Biochemist: What surface does our 64-residue minibinder cover on its target, a phage ABA sandwich domain-containing protein?

The target sequence is MTKEERLKLSREPIIWTGDLLDDCTAEWAGLMLRAEWMDEEYWWWAVYDMVNNEETVDSSNEYESIFIGAAAARAKAESVAGAYLAKILTT

The starting binder is SEEQERLAKRLFAQYLDAEADYRAASAGASGEEKKRLERELNAYRERYKRKIKSLGLEPYLRKQ

Structure prediction before any mutation:
Amino acid sequence: MTKEERLKLSREPIIWTGDLLDDCTAEWAGLMLRAEWMDEEYWWWAVYDMVNNEETVDSSNEYESIFIGAAAARAKAESVAGAYLAKILTT
Amino acid sequence: SEEQERLAKRLFAQYLDAEADYRAASAGASGEEKKRLERELNAYRERYKRKIKSLGLEPYLRKQ
């Protein structure tokens, strides 16, 4: 997948699929975003670059435990994904 | 029951300890070693989730 293809795809909205109350994912511009329930107040999230050998861009694993809910976890993953993509598309 | 609630809390605390161990171990790790440690933590997380569900402990985590 080329930078031009990723740029074009990045103009589409991020669509989450799966179970928004338990385990959900979104595929967006060659990235995979995940959000998973662990506790009512603790959702795990991650962003992977599927174009770059499924490398982890960022995830909850890298941070001290911060209790966040479902919508907040998805929003965090979206923010990380957007920032990462913007960075790679300008380099 | 109180026993199930205590078990649920202990299992979650153990998972949080595993995350902390990952962060400590990966801080000085090479890219390949960090990837290996990440896979191990992610596998542990999946086992934790399966155990919580198999023991019916979900309600006891949500009540906190």
């Amino acid at each position: 997948m080329t930078k031009e293809e990723r740029l074009k795809l990045s103009r589409e909205p991020i669509i989450w699929t799966g179970d928004l109350l338990d385990d959900c994912t979104a595929e967006w511009a060659g990235l995979m975003l995940r959000a998973e329930w662990m506790d009512e107040e603790y959702w795990w999230w991650a962003v992977y670059d599927m174009v770059n050998n499924e490398e982890t861009v960022d995830s909850s694993n890298e941070y001290e435990s911060i209790f966040i809910g479902a919508a907040a976890a998805r929003a965090k993953a979206e923010s990380v994904a957007g920032a990462y993509l913007a960075k790679i598309l300008t380099t | 029951s109180e026993e199930q609630e205590r078990l649920a809390k202990r299992l979650f605390a153990q998972y949080l300890d595993a995350e902390a161990d990952y962060r400590a171990a990966s801080a000085g790790a090479s890219g390949e070693e960090k990837k290996r440690l990440e896979r191990e933590l992610n596998a542990y997380r999946e086992r934790y989730k399966r155990k919580i569900k198999s023991l019916g402990l979900e309600p006891y985590l949500r009540k906190q």

Structural biologist: It covers an acidic face with exposed hydrophobic side chains. At one end, the target's Asp22 and Glu36 lie near Trp37 and Met38. At the other is a short target helix carrying Asn61 and Glu62. The binder lays two helices and a trailing loop across them. All structures and binding outcomes here are computed, not measured.

Biochemist: Binder Asn42, in helix 2, hydrogen-bonds to target Asn61. Would N42V be worth keeping?

Structural biologist: No, predicted binding declines sharply. The variant has no reliable pose. Valine's side chain cannot hydrogen-bond, so the link to target Asn61 may be an important anchor.

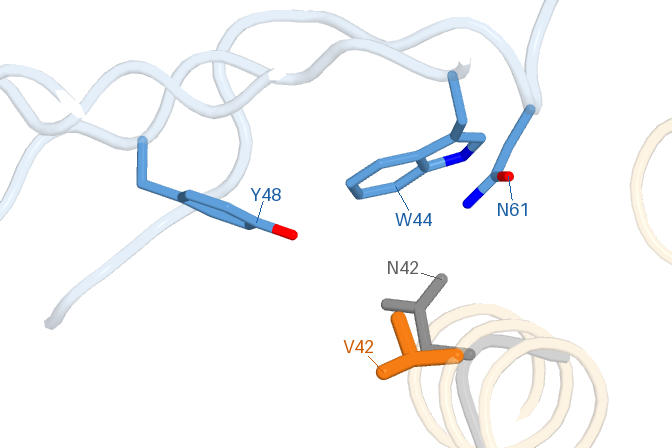
N42V is overlaid on the earlier pose near target Trp44, Tyr48 and Asn61, with the old side chain gray, the new one orange and target residues blue. Dashes in these pictures mark polar contacts in a single prediction; the description keeps to bonds found in a majority of the models.

Biochemist: In helix 1, binder Arg23 rests against target Asn61, Glu62 and Tyr63, hydrogen-bonding to the Tyr63 backbone. Does R23I cost us anything?

Structural biologist: Yes, much of the predicted binding is lost, and the binder's placement becomes uncertain. A branched hydrocarbon probably suits this polar patch less than long, charged arginine does.

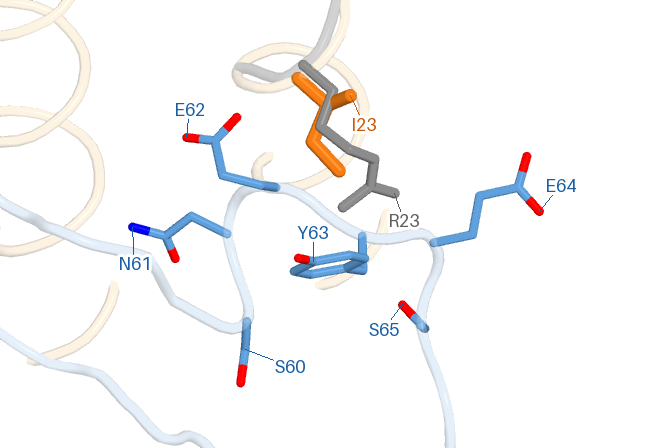
R23I is overlaid on the earlier pose beside target Ser60 through Ser65.

Biochemist: Next door, binder Tyr22 lies against target Asn61 and Glu62 and hydrogen-bonds to the latter. What happens with Y22K?

Structural biologist: Binding is predicted to deteriorate badly. No convincing complex emerges, which suggests that a positive charge cannot substitute for the ring and hydroxyl, even beside a glutamate.

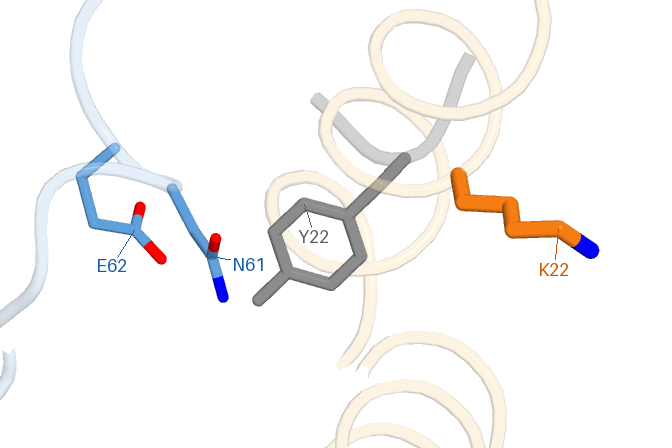
Y22K is shown with target Asn61 and Glu62.

Biochemist: Y22R replaces that same tyrosine, and L61F changes a binder loop leucine that grazes target Met38 and Asp39. True or false: together they weaken binding.

Structural biologist: True, greatly, in the prediction. There is no dependable pose to inspect. Losing the tyrosine could explain it, but the two mutations' effects cannot be separated.

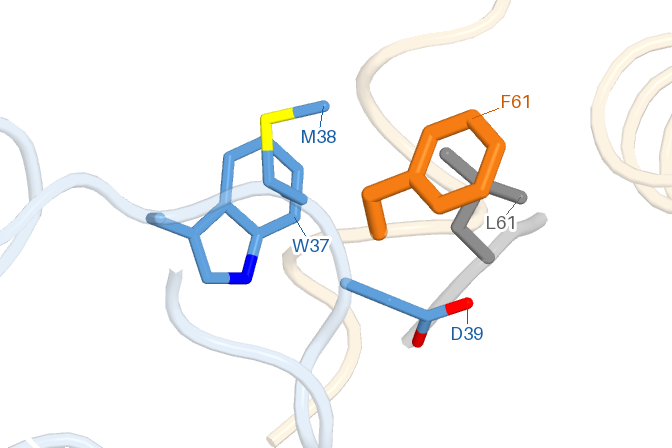
L61F is overlaid on the earlier pose near target Trp37, Met38 and Asp39.

Biochemist: Binder Glu38, in helix 2, touches and hydrogen-bonds to target Thr56. Is the E38G variant worse?

Structural biologist: Yes, it is predicted to be far worse. Glycine only brushes target Asn61, and elsewhere binder Glu19 loses its bond to target Ser65. Removing the side chain probably costs an anchor and may loosen the helix.

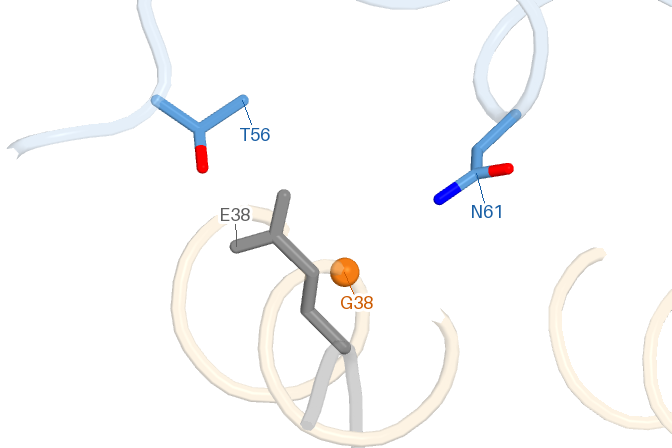
E38G is shown with target Thr56 and Asn61.

Biochemist: Further along helix 2, binder Lys49 forms salt bridges with target Asp22 and Glu36, bonds to the Trp37 backbone and touches Met38. Which way does K49R shift affinity?

Structural biologist: Upward; predicted affinity rises, and this becomes the working design. Arginine keeps those contacts and adds packing against target Glu36. Its broad, flat charged group probably fits this acidic site better.

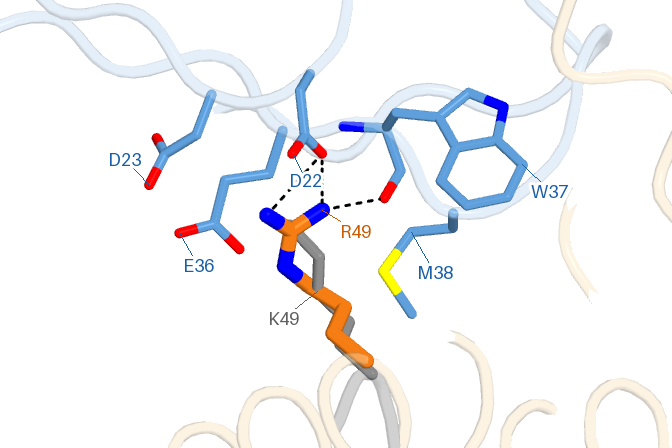
K49R is shown with target Asp22, Asp23, Glu36, Trp37 and Met38.

Biochemist: In the binder's loop, Pro59 has no lasting contact, while Leu61 now rests on target Trp37 and Asp39 and shares a backbone hydrogen bond with Glu40. Would P59R with L61F be worth adopting?

Structural biologist: No, modeled binding declines steeply, with no trustworthy pose. Phenylalanine may be too bulky, or the loop may need proline's stiffness. Both L61F variants fare badly, but neither isolates that mutation.

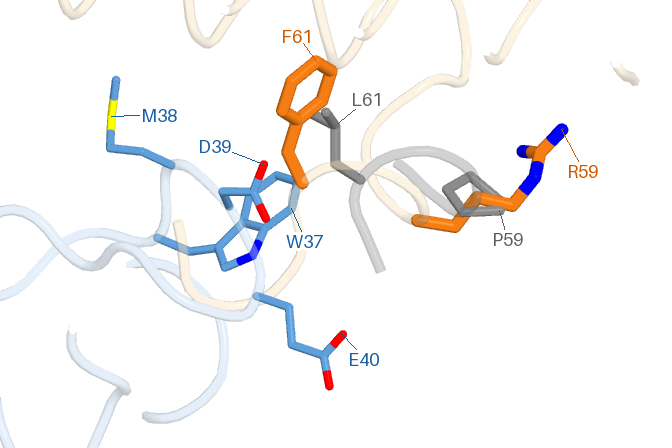
L61F and P59R are overlaid on the earlier pose near target Trp37 through Glu40.

Biochemist: In helix 1, binder Glu3 has no stable target partner, and Glu19 hydrogen-bonds to target Tyr42 and Ser65. Does E3A with E19H cost us anything?

Structural biologist: No, it gains predicted binding, and both mutations join K49R in the working design. Histidine keeps the bond to target Ser65, loses the one to Tyr42, bonds to the Asn61 and Tyr63 backbones and rests on Asn61. Elsewhere, binder Lys35 pairs with target Glu55 and binder Arg49 reaches the target's Asp22 backbone, though binder Arg23 loses its backbone bond. Histidine seems the likelier contributor, since the alanine makes no steady contact, but neither is tried alone.

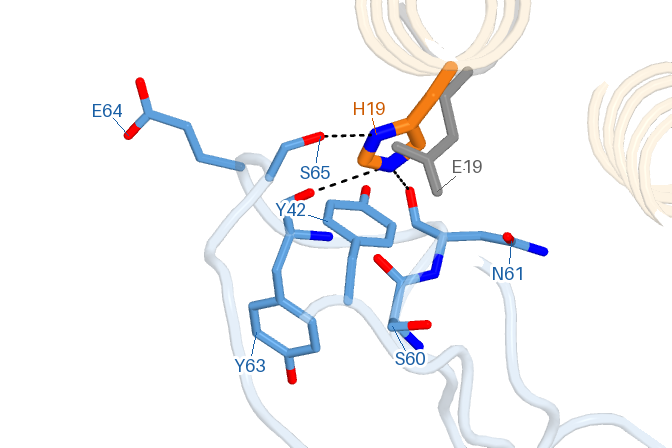
E19H is shown with target Tyr42, Asn61, Tyr63 and Ser65.

Biochemist: What happens if H19P replaces that histidine while Q64L changes the binder's terminal glutamine, which has no lasting contact?

Structural biologist: Binding is expected to deteriorate. Proline only skims target Asn61, leucine finds no partner, and the salt bridge to target Glu55 disappears. The likely trouble is that proline lacks histidine's hydrogen bonds and strains helices.

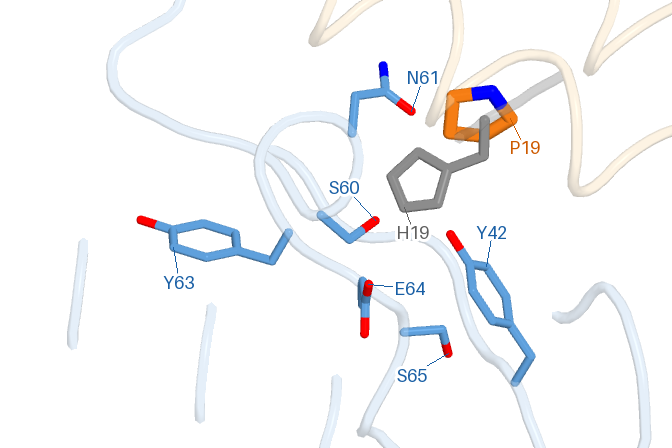
H19P is shown with target Tyr42, Asn61, Tyr63 and Ser65.

Biochemist: Binder Leu41, in helix 2, leans on target Asn61. True or false: L41N binds less well than the working design.

Structural biologist: True, it is predicted to bind less well. Asparagine gains a hydrogen bond to target Asn61, but binder Glu38 lets go of target Thr56. The new bond apparently cannot repay the lost contacts.

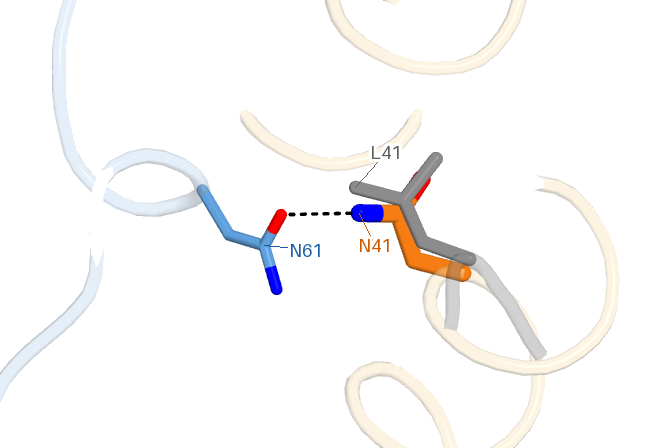
L41N is shown with target Asn61.

Biochemist: Neither Lys9 nor Asp21, in the binder's first helix, steadily touches the target. Is a variant with K9R and D21R worse?

Structural biologist: No, predicted binding is about equivalent, and the working design stays. Binder Arg9 forms a salt bridge with target Asp39, while binder Arg21 remains unengaged. Binder Lys63 comes off target Glu40, perhaps offsetting any gain.

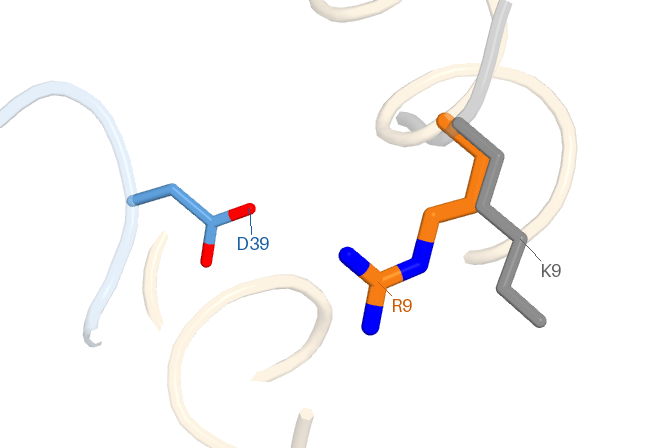
K9R is shown with target Asp39.

Biochemist: Binder His19 holds target Asn61, Tyr63 and Ser65, and binder Arg49 bridges target Asp22 and Glu36. Predict how H19Q with R49K shifts affinity.

Structural biologist: Downward; computed affinity drops. Glutamine bonds to target Tyr42 and Ser65 and the Ser60 and Tyr63 backbones, but lacks the packing on Asn61. Lysine keeps the salt bridges but loses the target's Asp22 backbone bond and Glu36 packing. Undoing the helpful K49R plausibly contributes; glutamine's share is unclear.

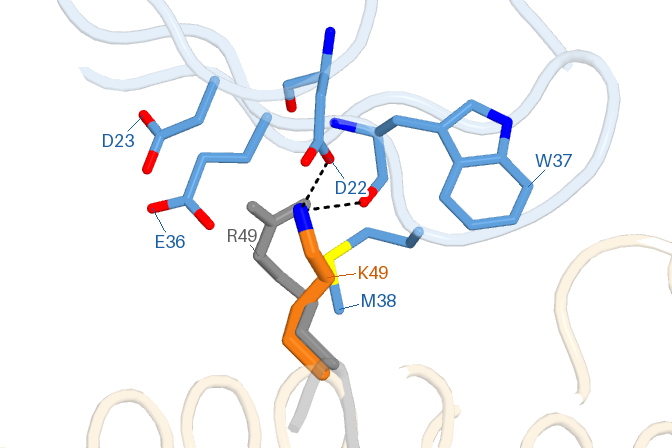
R49K is shown with target Asp22, Asp23, Glu36, Trp37 and Met38.

Biochemist: Would R49Y, at that same acidic site, be worth keeping alongside Q64E at the binder's free end?

Structural biologist: No, predicted binding falls a long way. Tyrosine hydrogen-bonds to target Asp22, but the salt bridges vanish and binder Ile52 leaves target Trp37. The glutamate has no steady partner. Lost positive charge is the likeliest cause, although an extra acid may also hurt.

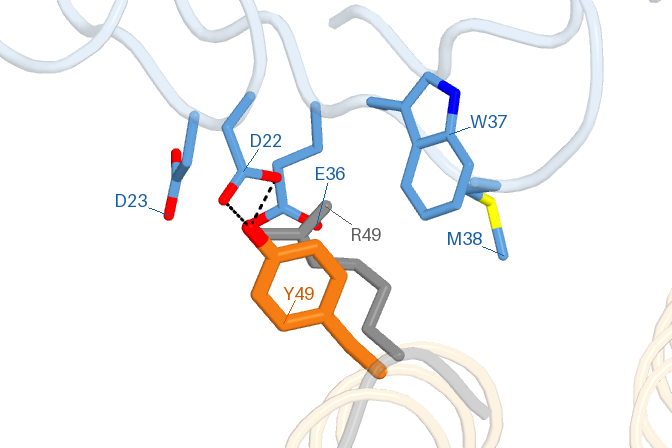
R49Y is shown with target Asp22, Asp23, Glu36, Trp37 and Met38.

Biochemist: Does Q64Y alone, at that unengaged end, cost anything?

Structural biologist: No cost; modeled binding holds, though the mutation is not carried forward. Tyrosine brushes target Leu21, Glu40 and Glu41, while binder Lys63 loses contact with target Glu40. Such glancing contacts probably add little.

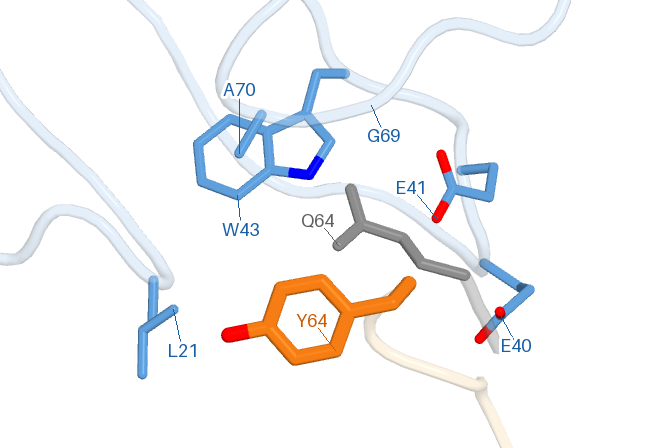
Q64Y is shown with target residues including Leu21, Glu40 and Glu41.

Biochemist: Binder Phe12, in helix 1, sits against target Asp39, Tyr42 and Phe67. Binder Arg45, in helix 2, pairs with target Glu36 and lies over Met38 and Trp44. What happens with F12I and R45K?

Structural biologist: Predicted binding stays level, and neither is kept. Isoleucine touches only target Asp39, while lysine reproduces arginine's contacts. That suggests either positive side chain serves here, and the aromatic ring may be dispensable.

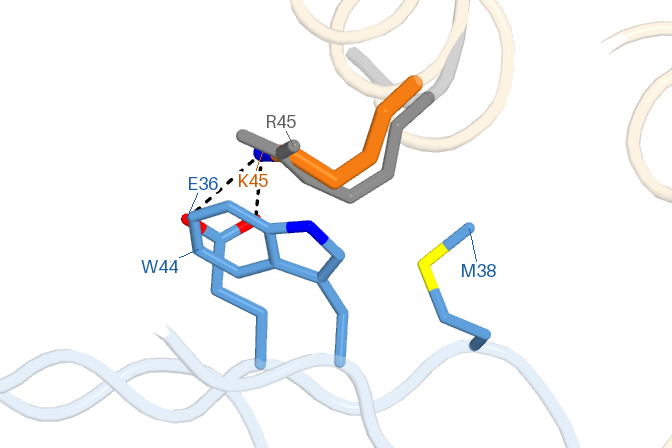
R45K is shown with target Glu36, Met38 and Trp44.

Biochemist: Binder Leu16, in helix 1, touches target Tyr42, and binder Lys35, in helix 2, pairs with target Glu55. True or false: L16H with K35A weakens binding.

Structural biologist: False; it is predicted to bind about as well, so the working design stands. Histidine touches and hydrogen-bonds to target Ser65, while alanine gives up the salt bridge. Either that bridge matters little or the changes cancel.

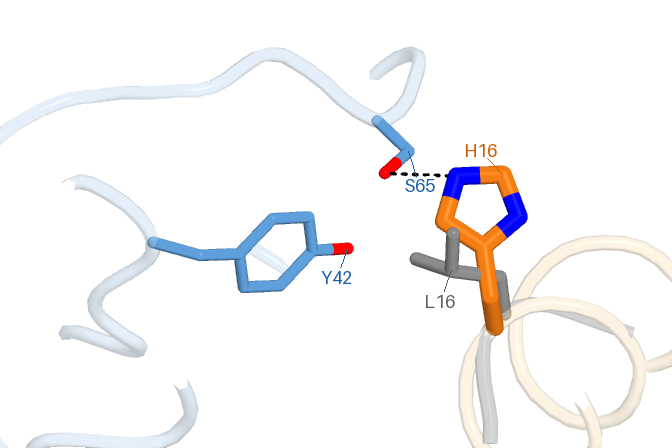
L16H is shown with target Tyr42 and Ser65.

Biochemist: Binder Tyr22 still rests on target Asn61 and Glu62, bonding to Glu62. Is the Y22M variant worse?

Structural biologist: Yes, predicted binding is worse. Methionine retains contact with target Asn61 but not Glu62, and binder Lys34 and Lys35 lose their salt bridges. The tyrosine probably helps position this end of the interface.

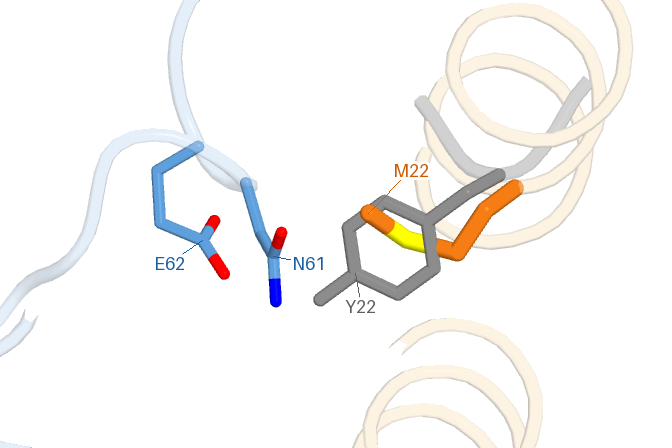
Y22M is shown with target Asn61 and Glu62.

Biochemist: Which design comes out best overall?

Structural biologist: The one carrying E3A, E19H and K49R. It is predicted to bind far better than the start, with a confidently modeled interface.

Its sequence is SEAQERLAKRLFAQYLDAHADYRAASAGASGEEKKRLERELNAYRERYRRKIKSLGLEPYLRKQ

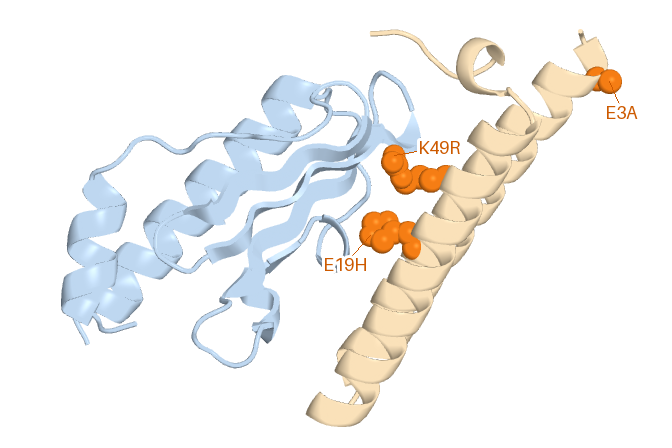
The final complex shows the target in pale blue and the binder in pale orange, with side chains that differ from the start as orange spheres.

Biochemist: So what does this target want from a binder?

Structural biologist: Facing target Asp22 and Glu36, the predictions favor long, positive side chains that also lie against Met38: arginine at binder position 49, and apparently either arginine or lysine at 45. Around the target's short helix and Thr56, they favor hydrogen bonding combined with close packing, supplied by the binder's His19, Tyr22, Arg23, Glu38, Leu41 and Asn42. Leucine is the safer choice at binder position 61, beside target Trp37.

They disfavor replacing binder Tyr22, putting branched hydrocarbons at binder positions 23 or 42, or trading Leu41 for asparagine. Glycine or proline at contacting helix positions also looks risky, as does removing the charge at binder position 49. Extra contacts from binder positions 9 and 64 bring no clear predicted gain.